Mutating a nanobody against an oyster cell division cycle protein 23 homolog

The target sequence comes from cell division cycle protein 23 homolog isoform X2 of Ostreidae: MKHFFLGHIYLELQLNEEGLKIYQHLMDKGFVKSSFIVSQVAMAYNNMREVYMTVNAFTELTKMDPNRLENMDYFSNTLYIKEMRADLAHLAHRCCDIDKYREETCVVIGKCE

The starting binder is a nanobody of 113 residues: EVQLVESGGGVVQPGGSLRLSCVASRIPFRRTAMAWYRQTPGNQRDWLATIFPKGLRVYADSVKGRFTVSRDNAKNTVYLQMNSLRPEDTALYYCRDSLLDYWGQGTLVTVSS

Backbone model:
Amino acid sequence: MKHFFLGHIYLELQLNEEGLKIYQHLMDKGFVKSSFIVSQVAMAYNNMREVYMTVNAFTELTKMDPNRLENMDYFSNTLYIKEMRADLAHLAHRCCDIDKYREETCVVIGKCE
Amino acid sequence: EVQLVESGGGVVQPGGSLRLSCVASRIPFRRTAMAWYRQTPGNQRDWLATIFPKGLRVYADSVKGRFTVSRDNAKNTVYLQMNSLRPEDTALYYCRDSLLDYWGQGTLVTVSS
Repeated sequence: MKHFFLGHIYLELQLNEEGLKIYQHLMDKGFVKSSFIVSQVAMAYNNMREVYMTVNAFTELTKMDPNRLENMDYFSNTLYIKEMRADLAHLAHRCCDIDKYREETCVVIGKCE
Repeated sequence: EVQLVESGGGVVQPGGSLRLSCVASRIPFRRTAMAWYRQTPGNQRDWLATIFPKGLRVYADSVKGRFTVSRDNAKNTVYLQMNSLRPEDTALYYCRDSLLDYWGQGTLVTVSS
């Protein structure tokens, strides 16, 4: 069966147990970075509109990759929707400390205002 | 009221093993990523490992290969199996749900020759 470009990538990342077992194996063997896989988990939850799990996964991502800006704009949007203002302010401070002029940082700051 | 109760700490010789447990109550455990941290006096708490609801496991480089995180959703319990322990692993060990910003009292692990 042929798959559409983004739709099939999204379906592969909907966190099915077999897919996660494959990713776990790749991480254990060092073929892929754990931060990349956790970022894909967070984006999958985000695309499924699982707000609680999205925040949980992005929070863990920031602990394991503290200088990361990639996808923090999506994290900020989720925090904004959930009205987690203190966490959103902390994210904005963190992103500014990393790189004040990145697109992701600008979006995060805009969500605080 | 949310409670996180760590146990299983103790005194062990270098090269030894310990298994820590953390029982969580009044959280949506089946949907929550759970993490282990440790703290030495005068230092910040260091992230060690996270286990996601569907079993994905990620580790800090300092413990990868020696520590294994696991969970038992039926018992609302997360475990940390610590092998090949070193004196620098001496610390107070905590489990956490980072979303809820709750910390237990921790369980002390002492590795001494």

The site is largely helical. The binder's CDR2 loop covers a hydrophobic patch that includes target Leu20, Met27, Val38 and Met64, while CDR1 and CDR3 meet a more polar stretch around target Tyr52, Asn56, Glu60 and Lys63. Numbering runs sequentially along each chain, without an antibody scheme.

All structures and binding effects here are computed, not measured. Each candidate is made from the reference, the best design so far, and compared with it.

Problem: Rate V58F/L99P as a modification to the binder.

Solution: Very harmful, most likely. In the reference, binder Val58 in CDR2 sits against target Met27, Ser34 and Met64, and binder Leu99 in CDR3 against target Tyr52 and Val55. The candidate cannot be placed reliably. Phenylalanine may crowd the patch, or proline may distort its loop.

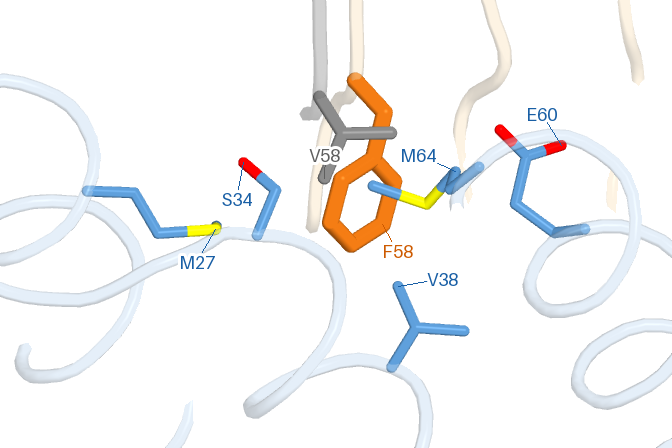
V58F is shown with the old side chain gray, the new one orange, and target Met27, Ser34, Val38, Glu60 and Met64 blue. Each close-up shows one of several predicted models, with close polar atoms joined by dashes; the discussion ignores those that don't recur across predictions.

Problem: Give a call on A33K/G55T: keep, cut, or indifferent?

Solution: Cut; predicted binding worsens greatly. Binder Ala33 in CDR1 has a backbone hydrogen bond to target Asn56, and binder Gly55 in CDR2 grazes target Gln24. Larger residues may not fit, though there is no dependable structure to check.

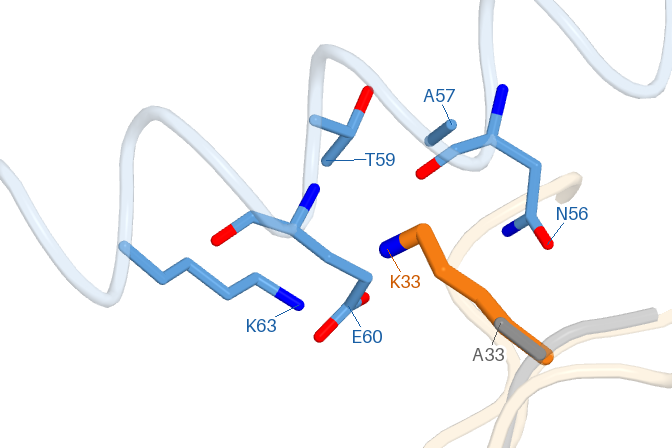
A33K is overlaid on the reference pose near target Asn56, Ala57 and Glu60.

Problem: Evaluate the effect of V58A/S98Y on affinity.

Solution: Predicted affinity decreases sharply, and the binding mode becomes uncertain. Alanine would shrink binder Val58's hydrophobic contact, while tyrosine puts a large ring where binder Ser98, in CDR3, hydrogen-bonds to target Glu60. Either could be responsible.

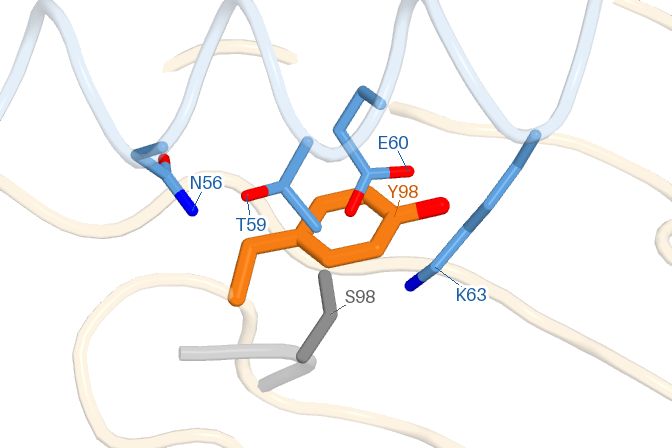
S98Y is overlaid on the reference pose near target Asn56, Thr59, Glu60 and Lys63.

Problem: Rate R31E/S98A as a modification.

Solution: Harmful, most likely. Binder Arg31 in CDR1 forms a salt bridge with target Glu50 and touches target Tyr52 and Met53. Glutamate retains only the Met53 contact and may be repelled by Glu50. Binder Ala98 touches target Glu60 but lacks serine's hydrogen bond.

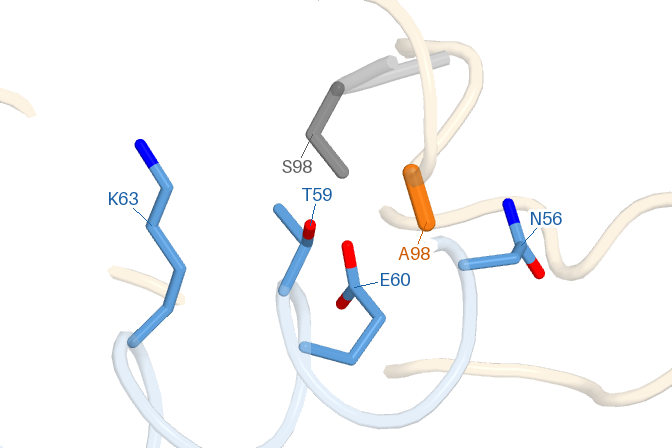
S98A is shown with target Asn56, Thr59, Glu60 and Lys63.

Problem: Make a call on R31Y/K54V: keep, cut, or indifferent?

Solution: Indifferent; predicted binding is about flat, so the reference stays. Binder Tyr31 loses the salt bridge but still meets target Tyr52 and Met53. Binder Val54 in CDR2 touches target Leu20 but loses lysine's hydrogen bond to the target Leu15 backbone. Both links seem dispensable, though a new backbone hydrogen bond between binder Ser98 and target Lys63 may compensate.

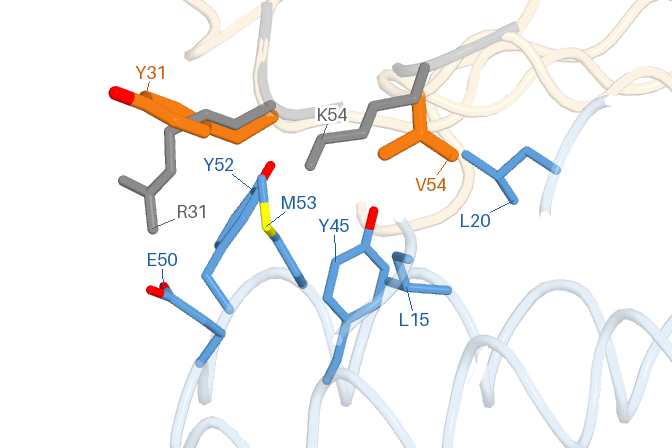
R31Y/K54V is shown with target Leu15, Leu20, Glu50, Tyr52 and Met53.

Problem: Evaluate the effect of F52L/K54P on affinity.

Solution: Predicted affinity increases, and this candidate becomes the reference. In CDR2, binder Leu52 keeps phenylalanine's contacts with target Val38 and Ala57 but loses Val41 and Glu60. Binder Pro54 gives up the bond to target Leu15 and lies against target Leu20 and Tyr45. Binder Lys64 gains a hydrogen bond to the target Met27 backbone. Proline may stiffen the loop usefully, but neither mutation is isolated.

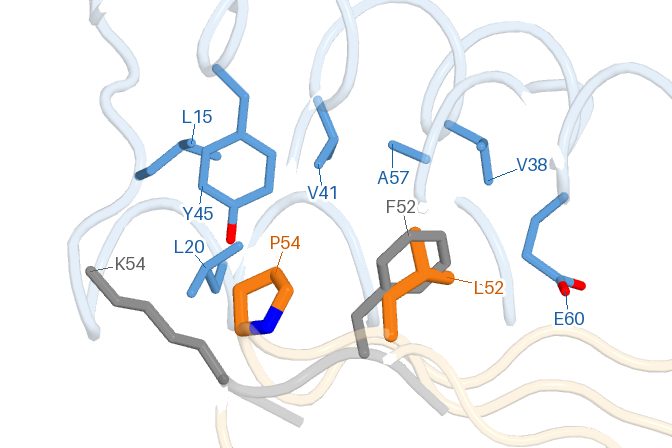
F52L/K54P is shown with target Leu20, Val38, Tyr45 and Ala57.

Problem: Rate P54A/L99F as a modification.

Solution: Very harmful, most likely, with no trustworthy complex emerging. Alanine may loosen the binder's loop beside target Leu20 and Tyr45, or phenylalanine may fit less easily than leucine against target Tyr52, Val55 and Asn56.

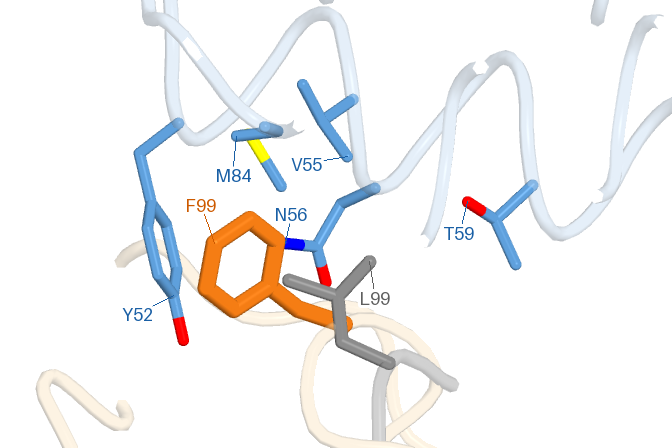
L99F is shown with target Tyr52, Val55, Asn56 and Met84.

Problem: Give a call on S98T/L99F: keep, cut, or indifferent?

Solution: Indifferent; modelled binding hardly moves, and the reference stands. Binder Thr98 retains the hydrogen bonds to target Glu60 and Lys63 and adds one to Asn56, while binder Phe99 keeps leucine's partners. Binder Val58, however, loses target Met27 and Ser34, perhaps offsetting the gain. Phenylalanine can evidently fit, at least beside threonine.

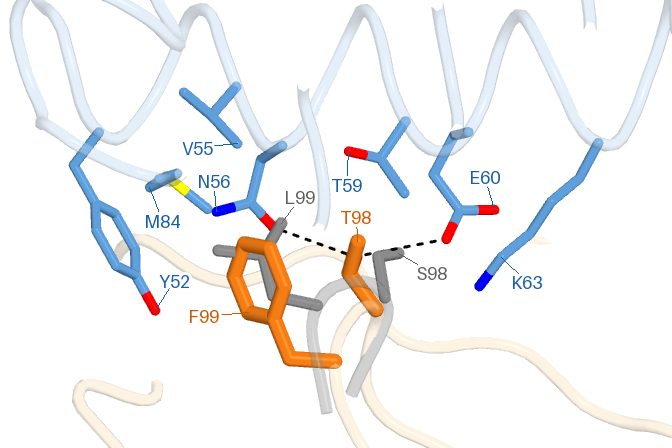
S98T/L99F is shown with target Tyr52, Asn56, Thr59, Glu60 and Lys63.

Problem: Evaluate the effect of A33S/V58E on affinity.

Solution: Expected affinity falls steeply, and the binder's placement is unresolved. Replacing binder Val58 with glutamate would push a charge against target Met27 and Met64, probably at the cost of shedding water. Binder Ser33 may also be cramped beside target Asn56 and Glu60.

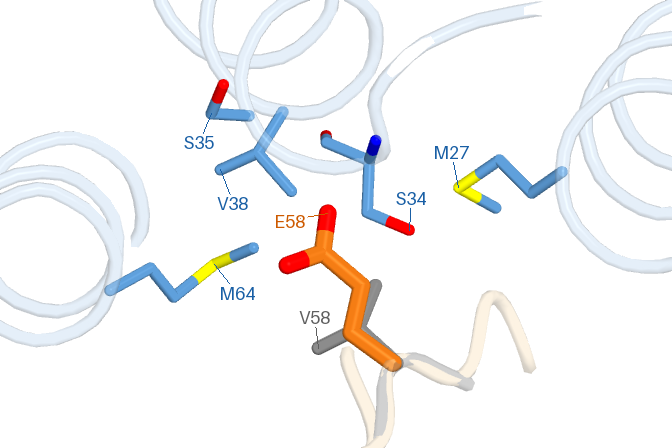
V58E is overlaid on the reference pose near target Met27, Ser34 and Met64.

Problem: Rate L52Y/L56F as a modification.

Solution: Very harmful, most likely. In the reference's CDR2, Leu52 meets target Val38 and Ala57, and binder Leu56 meets target Tyr23, Gln24 and Met27. The candidate has no convincing fit, possibly because tyrosine buries a hydroxyl or the rigid phenylalanine ring crowds its neighbours.

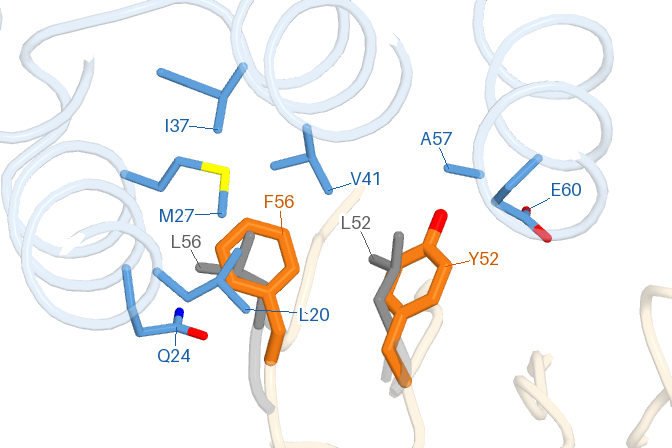
L52Y/L56F is shown with target Leu20, Gln24, Met27 and Ala57.

Problem: Make a call on R57K/S98D: keep, cut, or indifferent?

Solution: Keep; predicted binding improves, making this the reference. Binder Lys57 in CDR2 preserves arginine's backbone hydrogen bond to target Gln24, with less packing. Binder Asp98 loses serine's hydrogen bonds and rests against target Glu60 and Lys63. Attraction to that lysine may offset the nearby like charge, but the contacts do not clearly explain the gain.

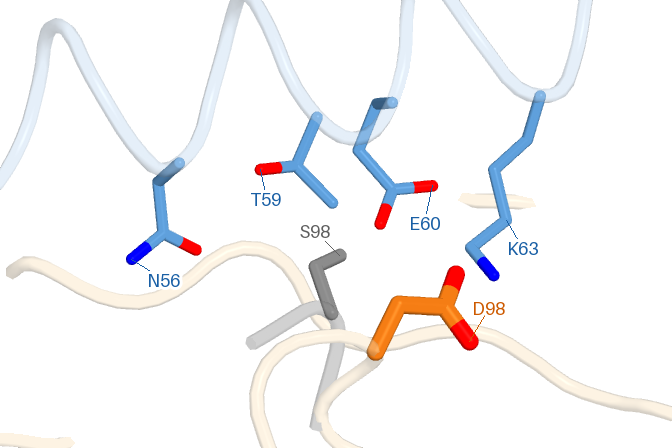
S98D is shown with target Asn56, Thr59, Glu60 and Lys63.

Problem: Evaluate the effect of T32D/L52F on affinity.

Solution: Predicted affinity increases, and both mutations enter the reference. Binder Asp32 in CDR1 keeps threonine's hydrogen bond to target Tyr52 and adds packing there. The restored binder Phe52 reaches target Glu60 again, alongside Val38 and Ala57. Binder Arg31 gains a backbone hydrogen bond to target Asn56, though some packing elsewhere is lost. Either mutation may tighten the fit.

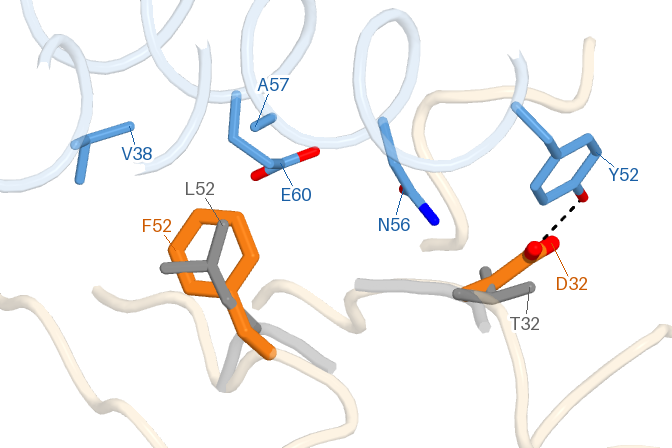
T32D/L52F is shown with target Val38, Tyr52, Ala57 and Glu60.

Problem: Rate P54A/L99H as a modification.

Solution: Very harmful, most likely; the complex cannot be modelled reliably. Binder Pro54, against target Leu20, again gives way to a more flexible residue. Polar histidine may also be a poor substitute for binder Leu99 among target Tyr52, Val55, Asn56 and Thr59.

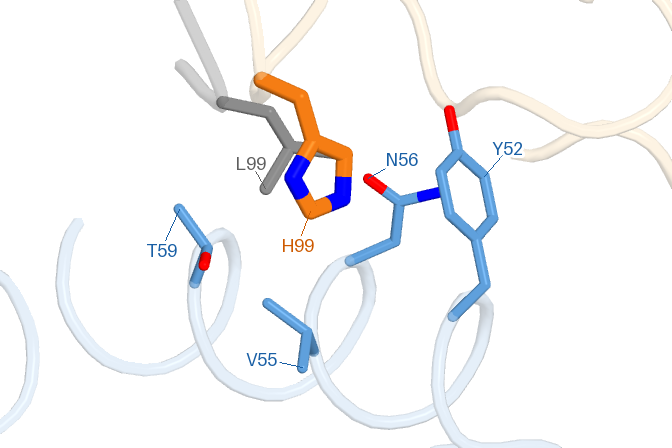
L99H is shown with target Tyr52, Val55, Asn56 and Thr59.

Problem: Give a call on G55L/L56M: keep, cut, or indifferent?

Solution: Cut; computed binding is far worse, and the orientation is uncertain. Binder Gly55 may permit a turn that leucine cannot, or methionine may settle less well than binder Leu56 against target Leu20, Gln24 and Met27.

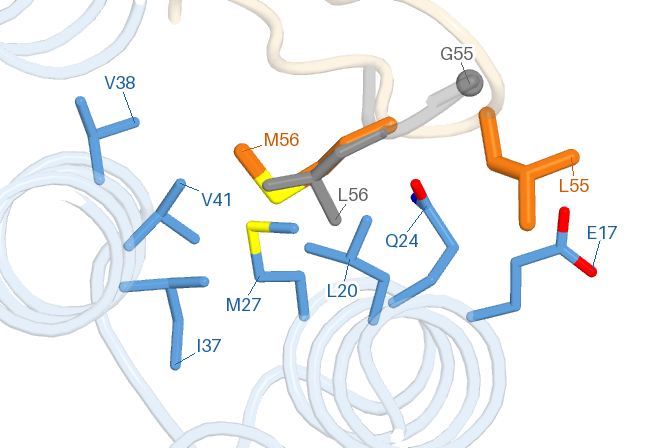
G55L/L56M is shown with target Leu20, Gln24, Met27 and Ile37.

Problem: Evaluate the effect of D32N/L56Y on affinity.

Solution: Predicted affinity drops greatly, leaving no credible arrangement. Asparagine removes binder Asp32's charge beside target Tyr52, and tyrosine adds bulk and polarity beside target Leu20 and Met27. The latter looks more disruptive, but the effects are not separated.

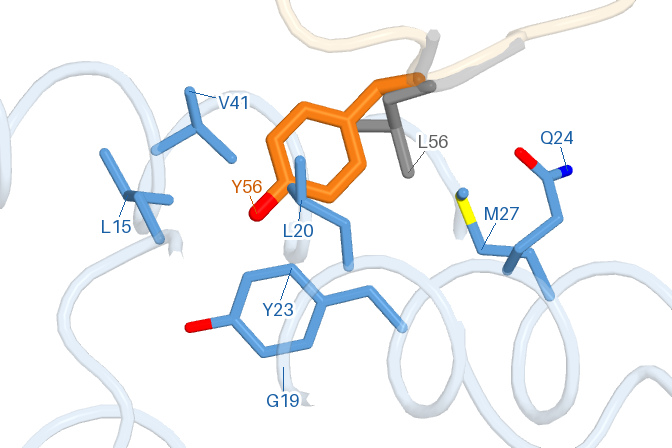
L56Y is overlaid on the reference pose near target Leu20, Tyr23, Gln24 and Met27.

Problem: Rate R31Q/L99F as a modification.

Solution: Very harmful, most likely. In the reference, binder Arg31 and Leu99 both meet target Tyr52 and Asn56, so changing both may disturb a shared surface. With no reliable structure, the cause remains unclear. Since binder Pro54 is intact here, the earlier P54A/L99F result cannot safely be blamed on alanine alone.

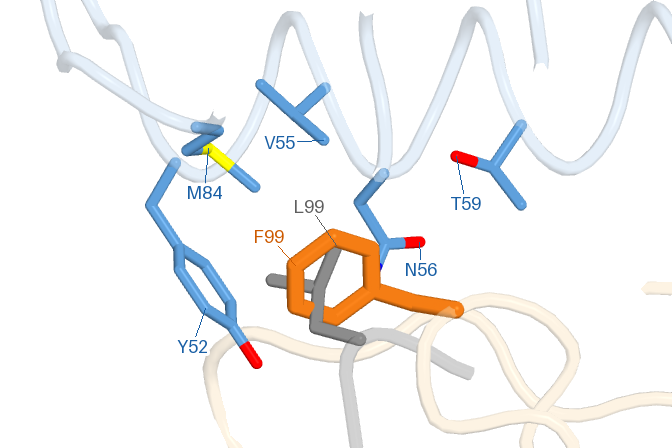
L99F is shown with target Tyr52, Val55, Asn56 and Thr59.

The best design overall carries T32D/K54P/R57K/S98D and is predicted to bind far better than the start: EVQLVESGGGVVQPGGSLRLSCVASRIPFRRDAMAWYRQTPGNQRDWLATIFPPGLKVYADSVKGRFTVSRDNAKNTVYLQMNSLRPEDTALYYCRDDLLDYWGQGTLVTVSS

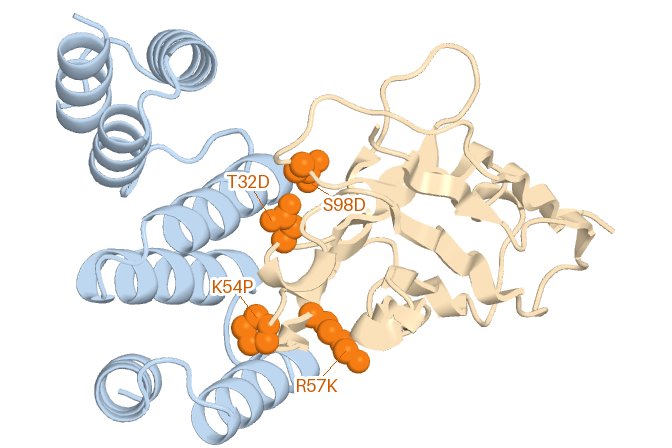
The final complex shows the target pale blue and the binder pale orange, with side chains that differ from the start as orange spheres.

The predictions favor a closely fitted, hydrophobic CDR2: binder Phe52 or Leu52 against target Val38 and Ala57, binder Pro54 against target Leu20, binder Leu56 against target Leu20 and Met27, and binder Val58 against target Met27 and Met64. Along the polar stretch, they favor binder Asp32 hydrogen-bonded to target Tyr52, a small binder Ala33 beside target Asn56, binder Asp98 near target Lys63, and binder Leu99 against target Tyr52 and Val55. Binder position 57 bonds through the backbone and accepts lysine or arginine.

They argue against replacing binder Ala33, Gly55, Leu56 or Val58, and against alanine at binder position 54, tyrosine at 52 or 98, glutamate at 31, and proline or histidine at 99, where phenylalanine is also risky. Every mutation comes paired with another, so these preferences for single positions remain inferences.